# An antibody against a helix-turn-helix protein, swap by swap

A single tyrosine sat on a helix of our target, sharing the binding site with several arginines. An antibody approaching that surface met both a flat aromatic ring and long, positively charged side chains. The target was a helix-turn-helix protein from Lachnospiraceae, possibly one domain of a longer chain.

Here is its sequence: MDYPVIDIEGTGIHIRDLIRESGHTVTEVSEYLGTSTSLVYRYIRGEVLPSIDRIVALSVYLEVSIDDIIAVE

And here is the starting antibody Fv: VH: EVQLVQSGAEVKKPGSSVKVSCKASGYTFTHPYFSWVRQAPGQGLEWMGVINIKNGNTNYAQKFQGRVTITADESTSTAYMELSSLRSEDTAVYYCARTDTISPYALAYWGQGTLVTVSS VL: NFMLTQPHSVSESPGKTVTISCTRSSGDIGDAAVQWYQQRPGSAPTTVIYEDMYRPSGVPDRFSGSIDSSSNSASLTISGLKTEDEADYYCQSSDNSLKVAVFGGGTKLTVL

Predicted structure:
Amino acid sequence: MDYPVIDIEGTGIHIRDLIRESGHTVTEVSEYLGTSTSLVYRYIRGEVLPSIDRIVALSVYLEVSIDDIIAVE
Amino acid sequence: EVQLVQSGAEVKKPGSSVKVSCKASGYTFTHPYFSWVRQAPGQGLEWMGVINIKNGNTNYAQKFQGRVTITADESTSTAYMELSSLRSEDTAVYYCARTDTISPYALAYWGQGTLVTVSS
Amino acid sequence: NFMLTQPHSVSESPGKTVTISCTRSSGDIGDAAVQWYQQRPGSAPTTVIYEDMYRPSGVPDRFSGSIDSSSNSASLTISGLKTEDEADYYCQSSDNSLKVAVFGGGTKLTVL
């Protein structure tokens, strides 16, 4: 029995690409989320998955769907 | 194809100023940043500053604070770097560069360089 | 500000692998993206790695980048060395609080 599994590294790549396409910077994203730039870079590198509420915030800020952010294996 | 084309080489006397231009063409940039980097003969790369051409905000390296002014004309996709009170140690090749990444400091595209020679 | 320290020079034979280090003096290497630039004699720099590990289009996959929090450093690795790889290599990061870029001192790579 298999469940969908979040691809943390793929999600990080999506986040990087979506930030680039939006014309925003990591500094601007970190300010919006109320986090450090270090944490946003950790999302991008696939070292940690953003919380659900941060994924929602990213979708609003970057004007994309949650499906554009999350990658699944 | 992205191109950054800089103005030609200049020879200046100590105490004068120089203004180098950099025109971007061939691509619509998502990120509005122009950076300036210089390289003295036989030396490494030295970051001078950056401008956001959409809002005019600049950040300069401390070493150049008070001597460098970076400006831009968004309508022509052109940035300018003016360095005042020139000294012989300001002799260098001056490069403009632009980001295509999520950081204004990640330089993706480089101009050909402009040699500025300061001699008496 | 912090400094980025690179070895002054490295050399290796064609076909071999070389790694160029870039050590951050204070703060965390992971606080900002790290870039690597290649500069051949008489030429403008070109970007070979951006955002720690990404290659621009046209850069061969034998170029790779990484960061290591335990040593507070970034690394550029070039495998399958070719004579055309002989160049100066610069790492670069930023101080996000001061909003400035910081370059390493550069490394001359000789391919013997």

All structures and outcomes here were computed rather than measured, so experiments might tell a different story. Antibody residues are labelled VH or VL and numbered sequentially along each chain. Each candidate was made from the best design so far, which we will call the parent, and compared with it.

In the starting model, VH Ile102 in CDR-H3 lay against the target's Ile19, Arg20 and Val26, and its backbone hydrogen-bonded to that of Val26. VH Tyr33 and Pro104 rested on target Thr25, while VL Ala33 met our tyrosine, Tyr41. In CDR-L2, VL Glu51 and Asp52 formed salt bridges with target Arg16 and Arg45, respectively.

## Candidate 1

With VH Y33H+I53P and VL A33W, predicted affinity decreased. In the parent, VH Tyr33 had leaned on target Thr25 and VL Ala33 on target Tyr41, while VH Ile53 had no consistent partner. The candidate could not be placed reliably on the target. Tryptophan may have been too bulky for alanine's place, though either VH swap could also have been responsible.

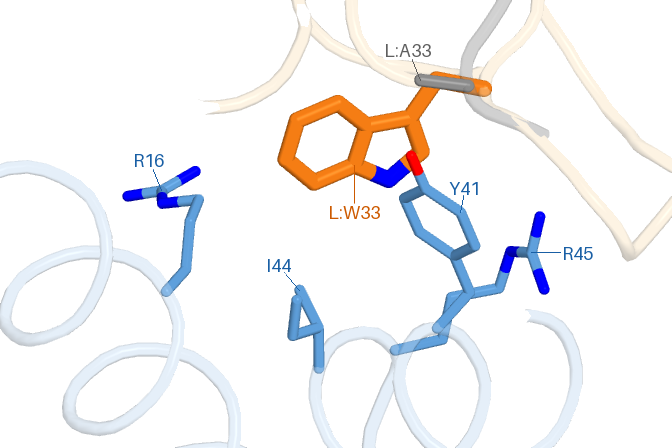
VL A33W is shown near target Arg16, Tyr41, Ile44 and Arg45, with the old side chain gray, the new one orange and target residues blue. In every panel, a dashed line is a polar contact in that particular model; the text goes by what most predictions agree on, which may be fewer bonds.

## Candidate 2

VH D100Q with VL Y54D+N96L was predicted to diminish binding sharply. VH Asp100 had grazed target Arg20, VL Tyr54 had lain against target Arg16, and VL Asn96 had hydrogen-bonded to target Thr37. No dependable complex emerged. Leucine's side chain cannot hydrogen-bond, and aspartate lacks a ring for arginine to rest on, so several losses may have added up.

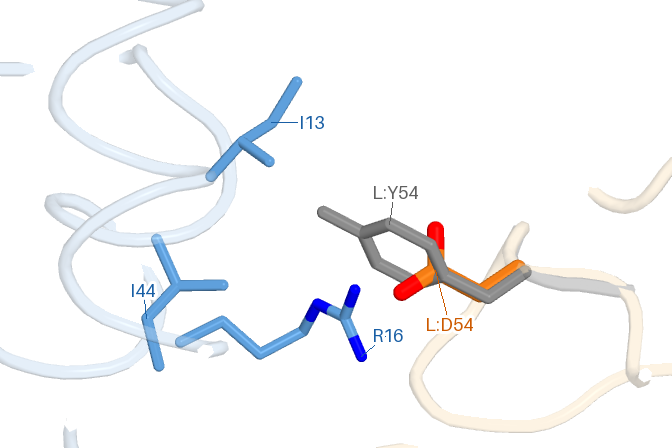
VL Y54D is overlaid on the parent's pose, beside target Ile13, Arg16 and Ile44.

## Candidate 3

Next came VH I102P with VL G30P, and predicted affinity decreased steeply. VH Ile102 had supplied both nonpolar packing and the backbone bond to target Val26, whereas VL Gly30 had only skimmed target Ser38, Tyr41 and Arg45. The new binding geometry was uncertain. Proline restricts the backbone, so either loop may have been distorted.

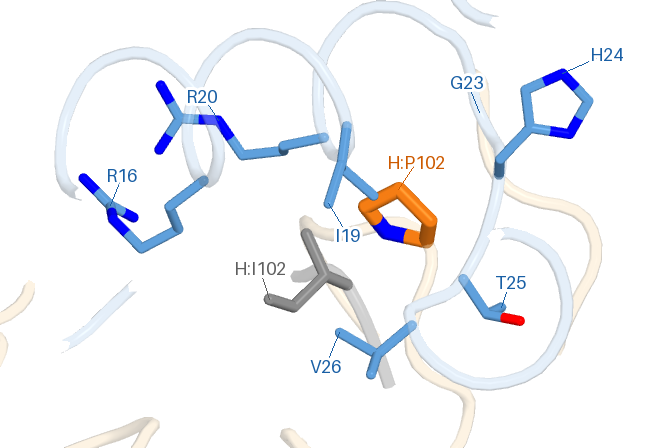
VH I102P is superimposed on the parent's pose, among target residues including Ile19, Arg20 and Val26.

## Candidate 4

VH T30Y+D100E decreased predicted affinity. Both positions had been peripheral, with VH Thr30 brushing target Arg20, Glu21 and Gly23, and VH Asp100 just reaching that same arginine. Both side chains grew, but without a trustworthy model of the complex, the contacts offered no explanation.

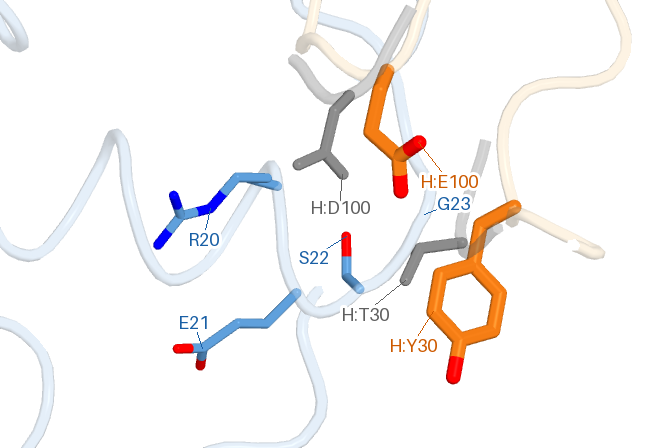
VH T30Y+D100E appears with target Arg20, Glu21, Ser22 and Gly23.

## Candidate 5

VH H31N+T101S with VL N96D was predicted to boost binding. VH His31 had rested on target Gly23, whereas the asparagine only grazed target Thr25. VH position 101 had no stable contact before or after. VL Asp96 lay against target Thr37, where the asparagine had made a hydrogen bond.

Elsewhere, VL Lys99 gained a salt bridge to target Glu31, and VL Asp52 lost its bridge to target Arg45. The benefit may have come from this wider rearrangement, and no single swap could be credited. All three were carried into the new parent.

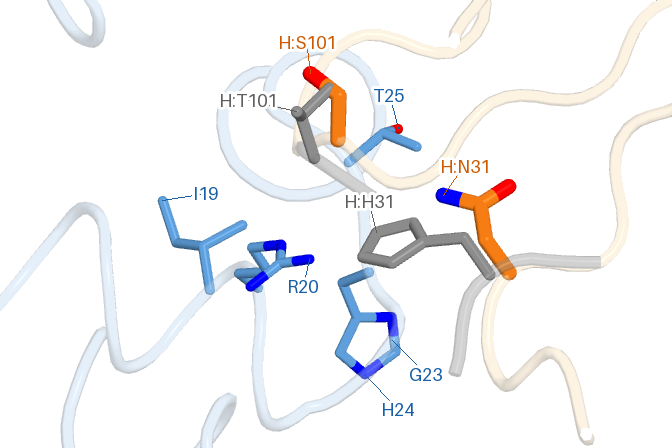
VH H31N+T101S is drawn near target Arg20, Gly23 and Thr25.

## Candidate 6

For VH D100R+P104H, predicted affinity decreased. In this parent, VH Asp100 held target Arg20 through a salt bridge and a backbone hydrogen bond. Arginine in its place kept only a glancing contact, as we might expect when like charges meet. VH His104 still sat on target Thr25, as the proline had, so the lost bonds were the more visible suspect.

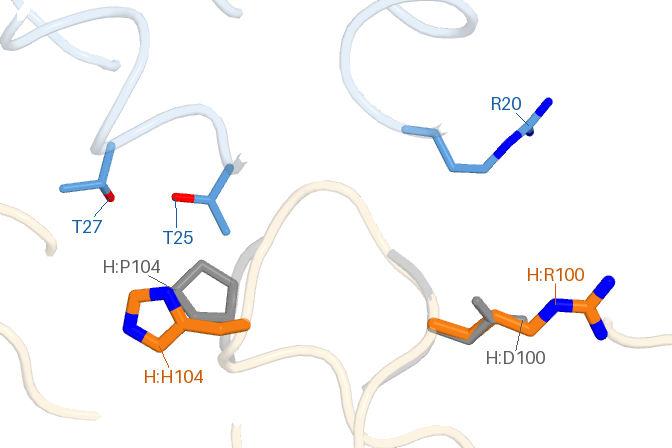
VH D100R+P104H is shown with target Arg20, Thr25 and Thr27.

## Candidate 7

Combining VH N31T with VL A33M+D52Q brought a large decrease in predicted affinity. VH position 31 shifted its faint contact from target Thr25 to Gly23. VL Met33 still met target Tyr41, and VL Gln52, like the aspartate, just reached target Arg45. VL Asp96 even gained a hydrogen bond to target Tyr41. These contacts did not explain the loss, although extra bulk by the ring or a missing negative charge might have mattered.

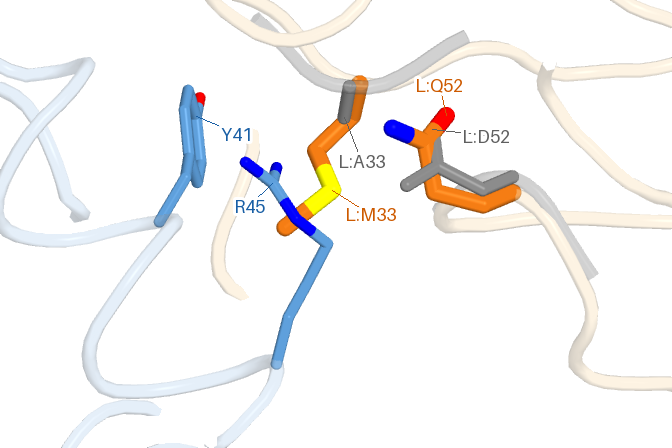
VL A33M+D52Q appears beside target Tyr41 and Arg45.

## Candidate 8

VH S101D with VL D31T was predicted to diminish binding greatly. VH Ser101 had lacked a regular partner, but VL Asp31 had nestled against target Ser38 and hydrogen-bonded to it. The candidate found no convincing placement. Threonine, branched and uncharged, may have been a poor substitute in that polar contact.

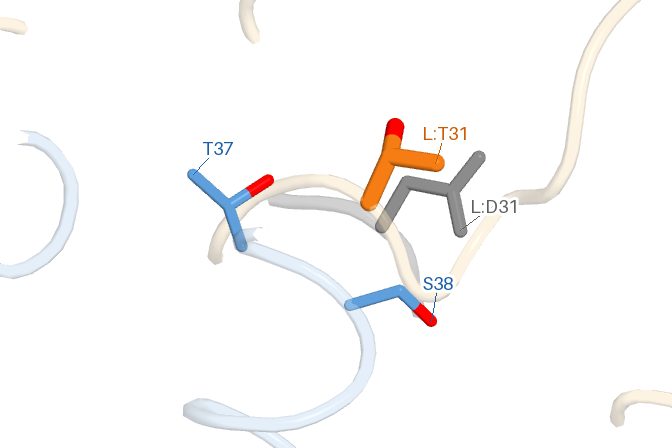
VL D31T is shown next to target Thr37 and Ser38.

## Candidate 9

After VH D100P with VL E51D+Y54R, predicted affinity decreased sharply. The parent had paired VH Asp100 with target Arg20 and VL Glu51 with target Arg16, which VL Tyr54 also touched lightly. The new complex was too uncertain to read. Chemically, the swaps removed one acid, shortened another and added a positive charge, all plausibly unwelcome beside arginines.

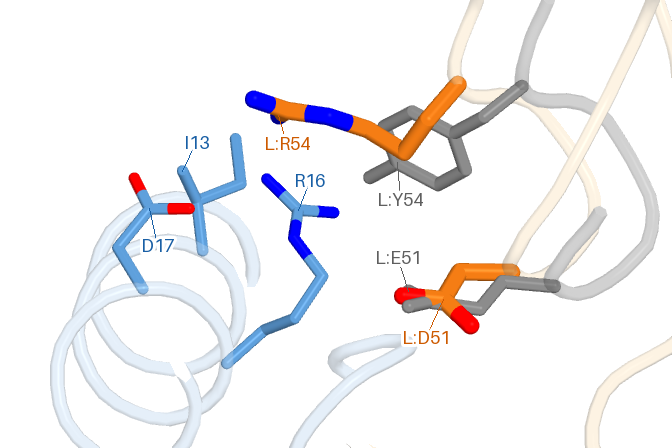
VL E51D+Y54R is drawn with target Ile13, Arg16 and Asp17.

## Candidate 10

VH D100E+S101I produced a large decrease in predicted affinity. Yet VH Glu100 kept the aspartate's bonds to target Arg20, and VH Ile101 added packing there that serine had not provided. VL Gly30, Tyr50 and Asp52 gained polar contacts with target Ser38, Arg16 and Arg45, respectively, while VL Lys99 lost its bridge to target Glu31. The contacts did not account for the result, a reminder that a busier interface need not be a better one.

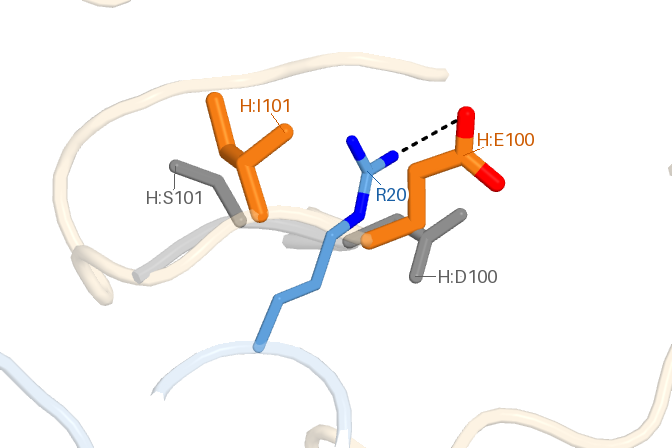
VH D100E+S101I appears alongside target Arg20.

## Candidate 11

Pairing VH S103I with VL D31K was predicted to diminish binding severely. VH Ser103 had skimmed target Tyr41, and VL Asp31 had hydrogen-bonded to target Ser38. No reliable arrangement was found for the candidate. Lysine's length and reversed charge may have disrupted that bond, or isoleucine may have crowded the ring.

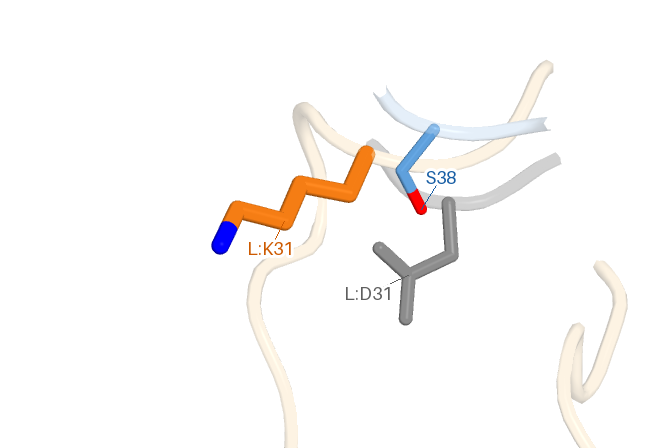
VL D31K is shown beside target Ser38.

## Candidate 12

With VH I102P and VL G30A+S94N, predicted affinity decreased. VH Pro102 kept the backbone bond to target Val26 and still lay on target Ile19 and Arg20, but exchanged packing on Val26 for Arg16. VL Ala30 lost the glycine's backbone bond to target Arg45, and VL position 94 remained without a partner.

Meanwhile, VL Glu51 settled against target Arg16, VL Asp52 regained its salt bridge, and VL Lys99 lost its own. A poorer fit of either CDR-H3 or CDR-L1 was a reasonable inference.

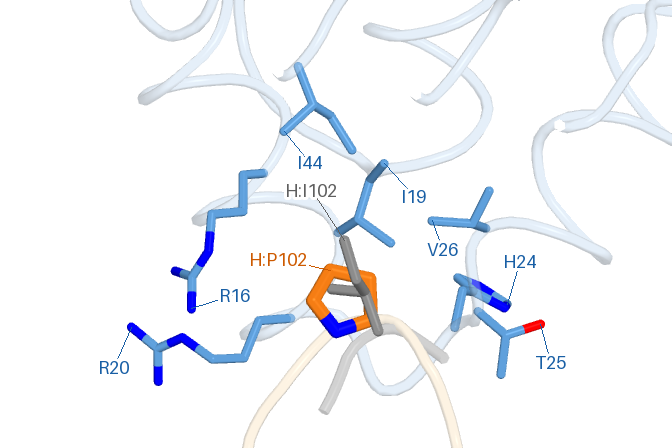
VH I102P is drawn among target residues including Arg16, Ile19, Arg20 and Val26.

## Candidate 13

For VH S103T with VL P56Q, predicted affinity increased. VH Thr103 only brushed target Tyr41, just as serine had, and VL position 56 made no lasting contact in either form. VL Asp52 recovered its bridge to target Arg45, while VL Gly30, Asp96 and Lys99 lost their contacts with target Arg45, Thr37 and Glu31, respectively. The local contacts left the gain unexplained, though the loops may have shifted. Both swaps passed into the new parent.

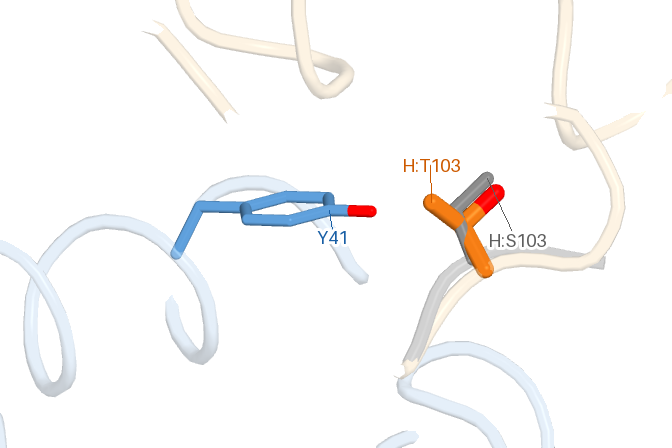
VH S103T appears next to target Tyr41.

## Candidate 14

VL S94A+S97D was predicted to boost binding. Neither CDR-L3 position touched the target consistently, before or after. The differences appeared in CDR-L1, where VL Gly30 regained its backbone bond to target Arg45, and VL Asp31 traded a backbone bond to target Thr37 for packing on Ser38. This suggested an indirect effect of one loop on its neighbour. The candidate became the parent, with both swaps retained.

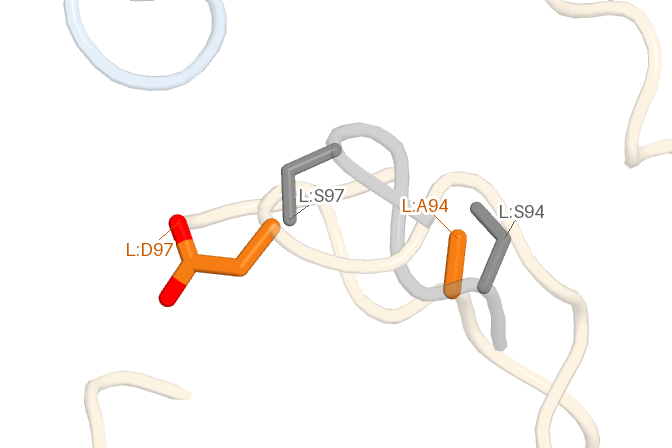
VL S94A+S97D is shown with no target residue near enough to draw.

## Candidate 15

VH T103S with VL A33S decreased predicted affinity. As before, VH position 103 grazed target Tyr41 and VL position 33 lay against it, so the contacts gave no clear cause. Perhaps the ring suited threonine's extra methyl group, or alanine's nonpolar surface, better than it suited serine.

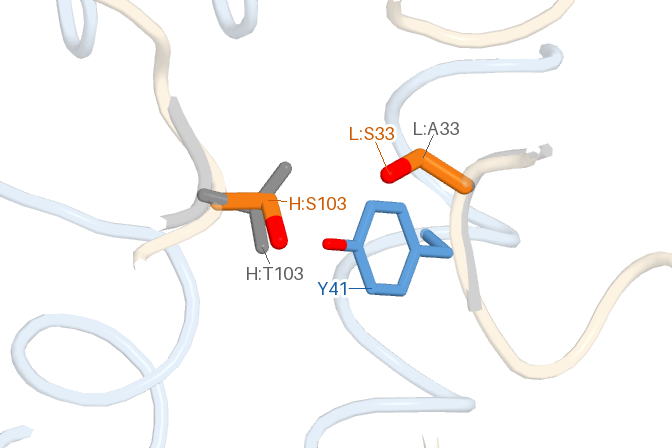
VH T103S and VL A33S are drawn with target Tyr41.

## Candidate 16

With VH T103W and VL G30T, predicted affinity decreased steeply. VH Trp103 turned a light touch on target Tyr41 into full packing, VL Thr30 preserved the backbone bond to target Arg45, and VH Ile102 gained contact with target Arg16. Nothing in those contacts explained the drop. Accommodating the larger side chains may have strained the loops.

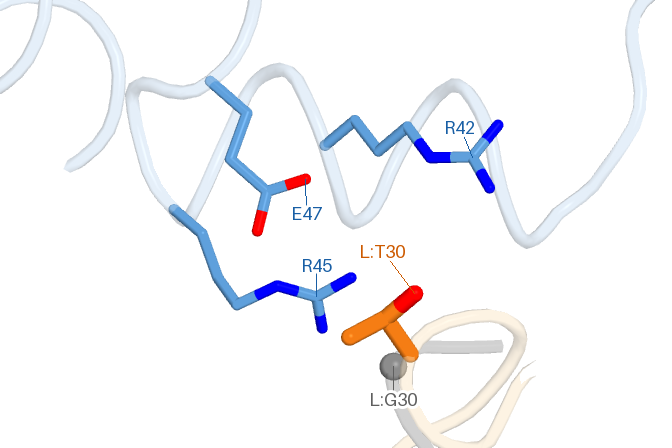
VL G30T appears near target Arg42, Arg45 and Glu47.

## Candidate 17

VH D100E with VL D31A was predicted to diminish binding. In this parent VH Asp100 only just reached target Arg20, and glutamate did the same. VL Ala31 gave up the aspartate's packing on target Ser38 and made a backbone bond to target Thr37. Losing the acidic side chain may have mattered, but its effect was not isolated.

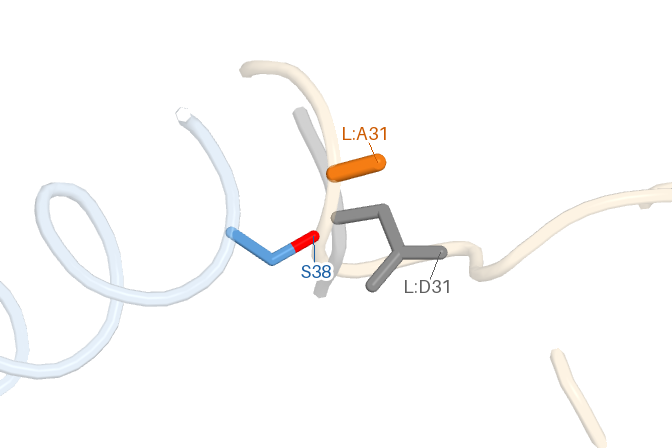
VL D31A is shown with target Ser38.

## Candidate 18

VH I102V with VL Y50Q+E51W greatly decreased predicted affinity. VH Ile102 had covered target Ile19, Arg20 and Val26. VL Glu51 had formed a salt bridge with target Arg16, which VL Tyr50 also grazed. The candidate's position on the target was unresolved. Valine offers less nonpolar surface and tryptophan cannot form a salt bridge, so both patches may have suffered.

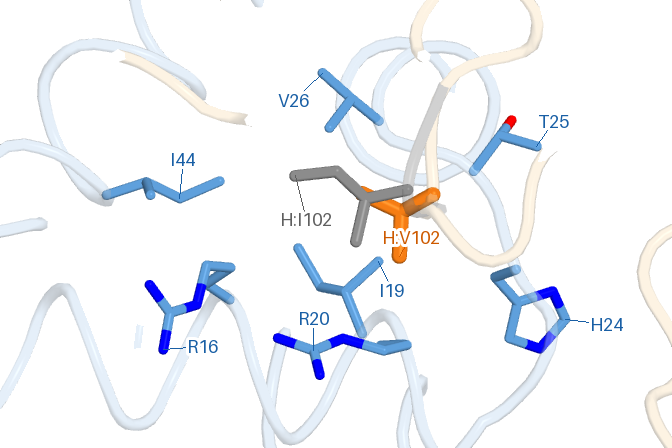
VH I102V is drawn with target residues including Arg16, Ile19, Arg20 and Val26.

## The resulting design and its lessons

Candidate 14 was the best overall, with a large increase in predicted affinity over the start and a confidently modelled interface. It carried VH H31N+T101S+S103T and VL P56Q+S94A+N96D+S97D.

Here is its sequence: VH: EVQLVQSGAEVKKPGSSVKVSCKASGYTFTNPYFSWVRQAPGQGLEWMGVINIKNGNTNYAQKFQGRVTITADESTSTAYMELSSLRSEDTAVYYCARTDSITPYALAYWGQGTLVTVSS VL: NFMLTQPHSVSESPGKTVTISCTRSSGDIGDAAVQWYQQRPGSAPTTVIYEDMYRQSGVPDRFSGSIDSSSNSASLTISGLKTEDEADYYCQSADDDLKVAVFGGGTKLTVL

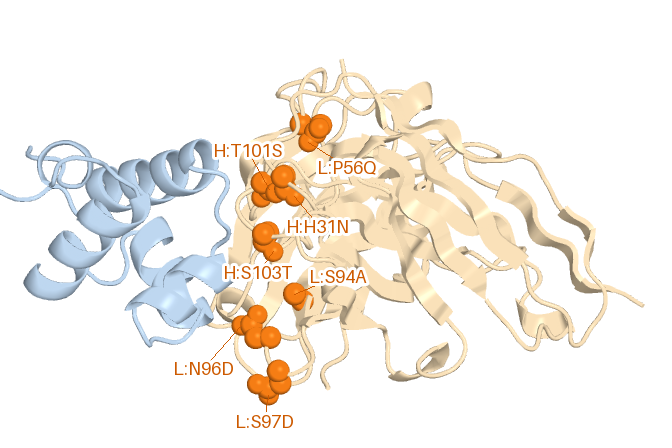
The whole final complex is shown with the target pale blue, the binder pale orange and side chains that differ from the start as orange spheres.

So what did this target want? Because swaps always came in groups, lessons about single positions remain inferences. The predictions favored isoleucine at VH 102, lying across target Ile19, Arg20 and Val26 with its backbone bonded to Val26, while VH Tyr33 and Pro104 covered target Thr25. They favored acids opposite the arginines, with VL Glu51 facing target Arg16 and VL Asp52 facing target Arg45, supported by packing from VL Tyr54 and Ile67.

Around target Tyr41, they favored compact side chains, namely alanine at VL 33 and threonine at VH 103. Nearby, VL Gly30 offered its backbone to target Arg45, and VL Asp31 and Asp96 met target Ser38 and Thr37, although the Thr37 contact varied between models.

The predictions argued against bulky residues beside the target's tyrosine, positive charges facing its arginines, and new prolines in the loops. Every candidate that replaced VH Asp100 or Ile102, or VL Gly30, Asp31 or Ala33, also lost predicted affinity. What the predictions favored was keeping that core and making modest swaps around its edges.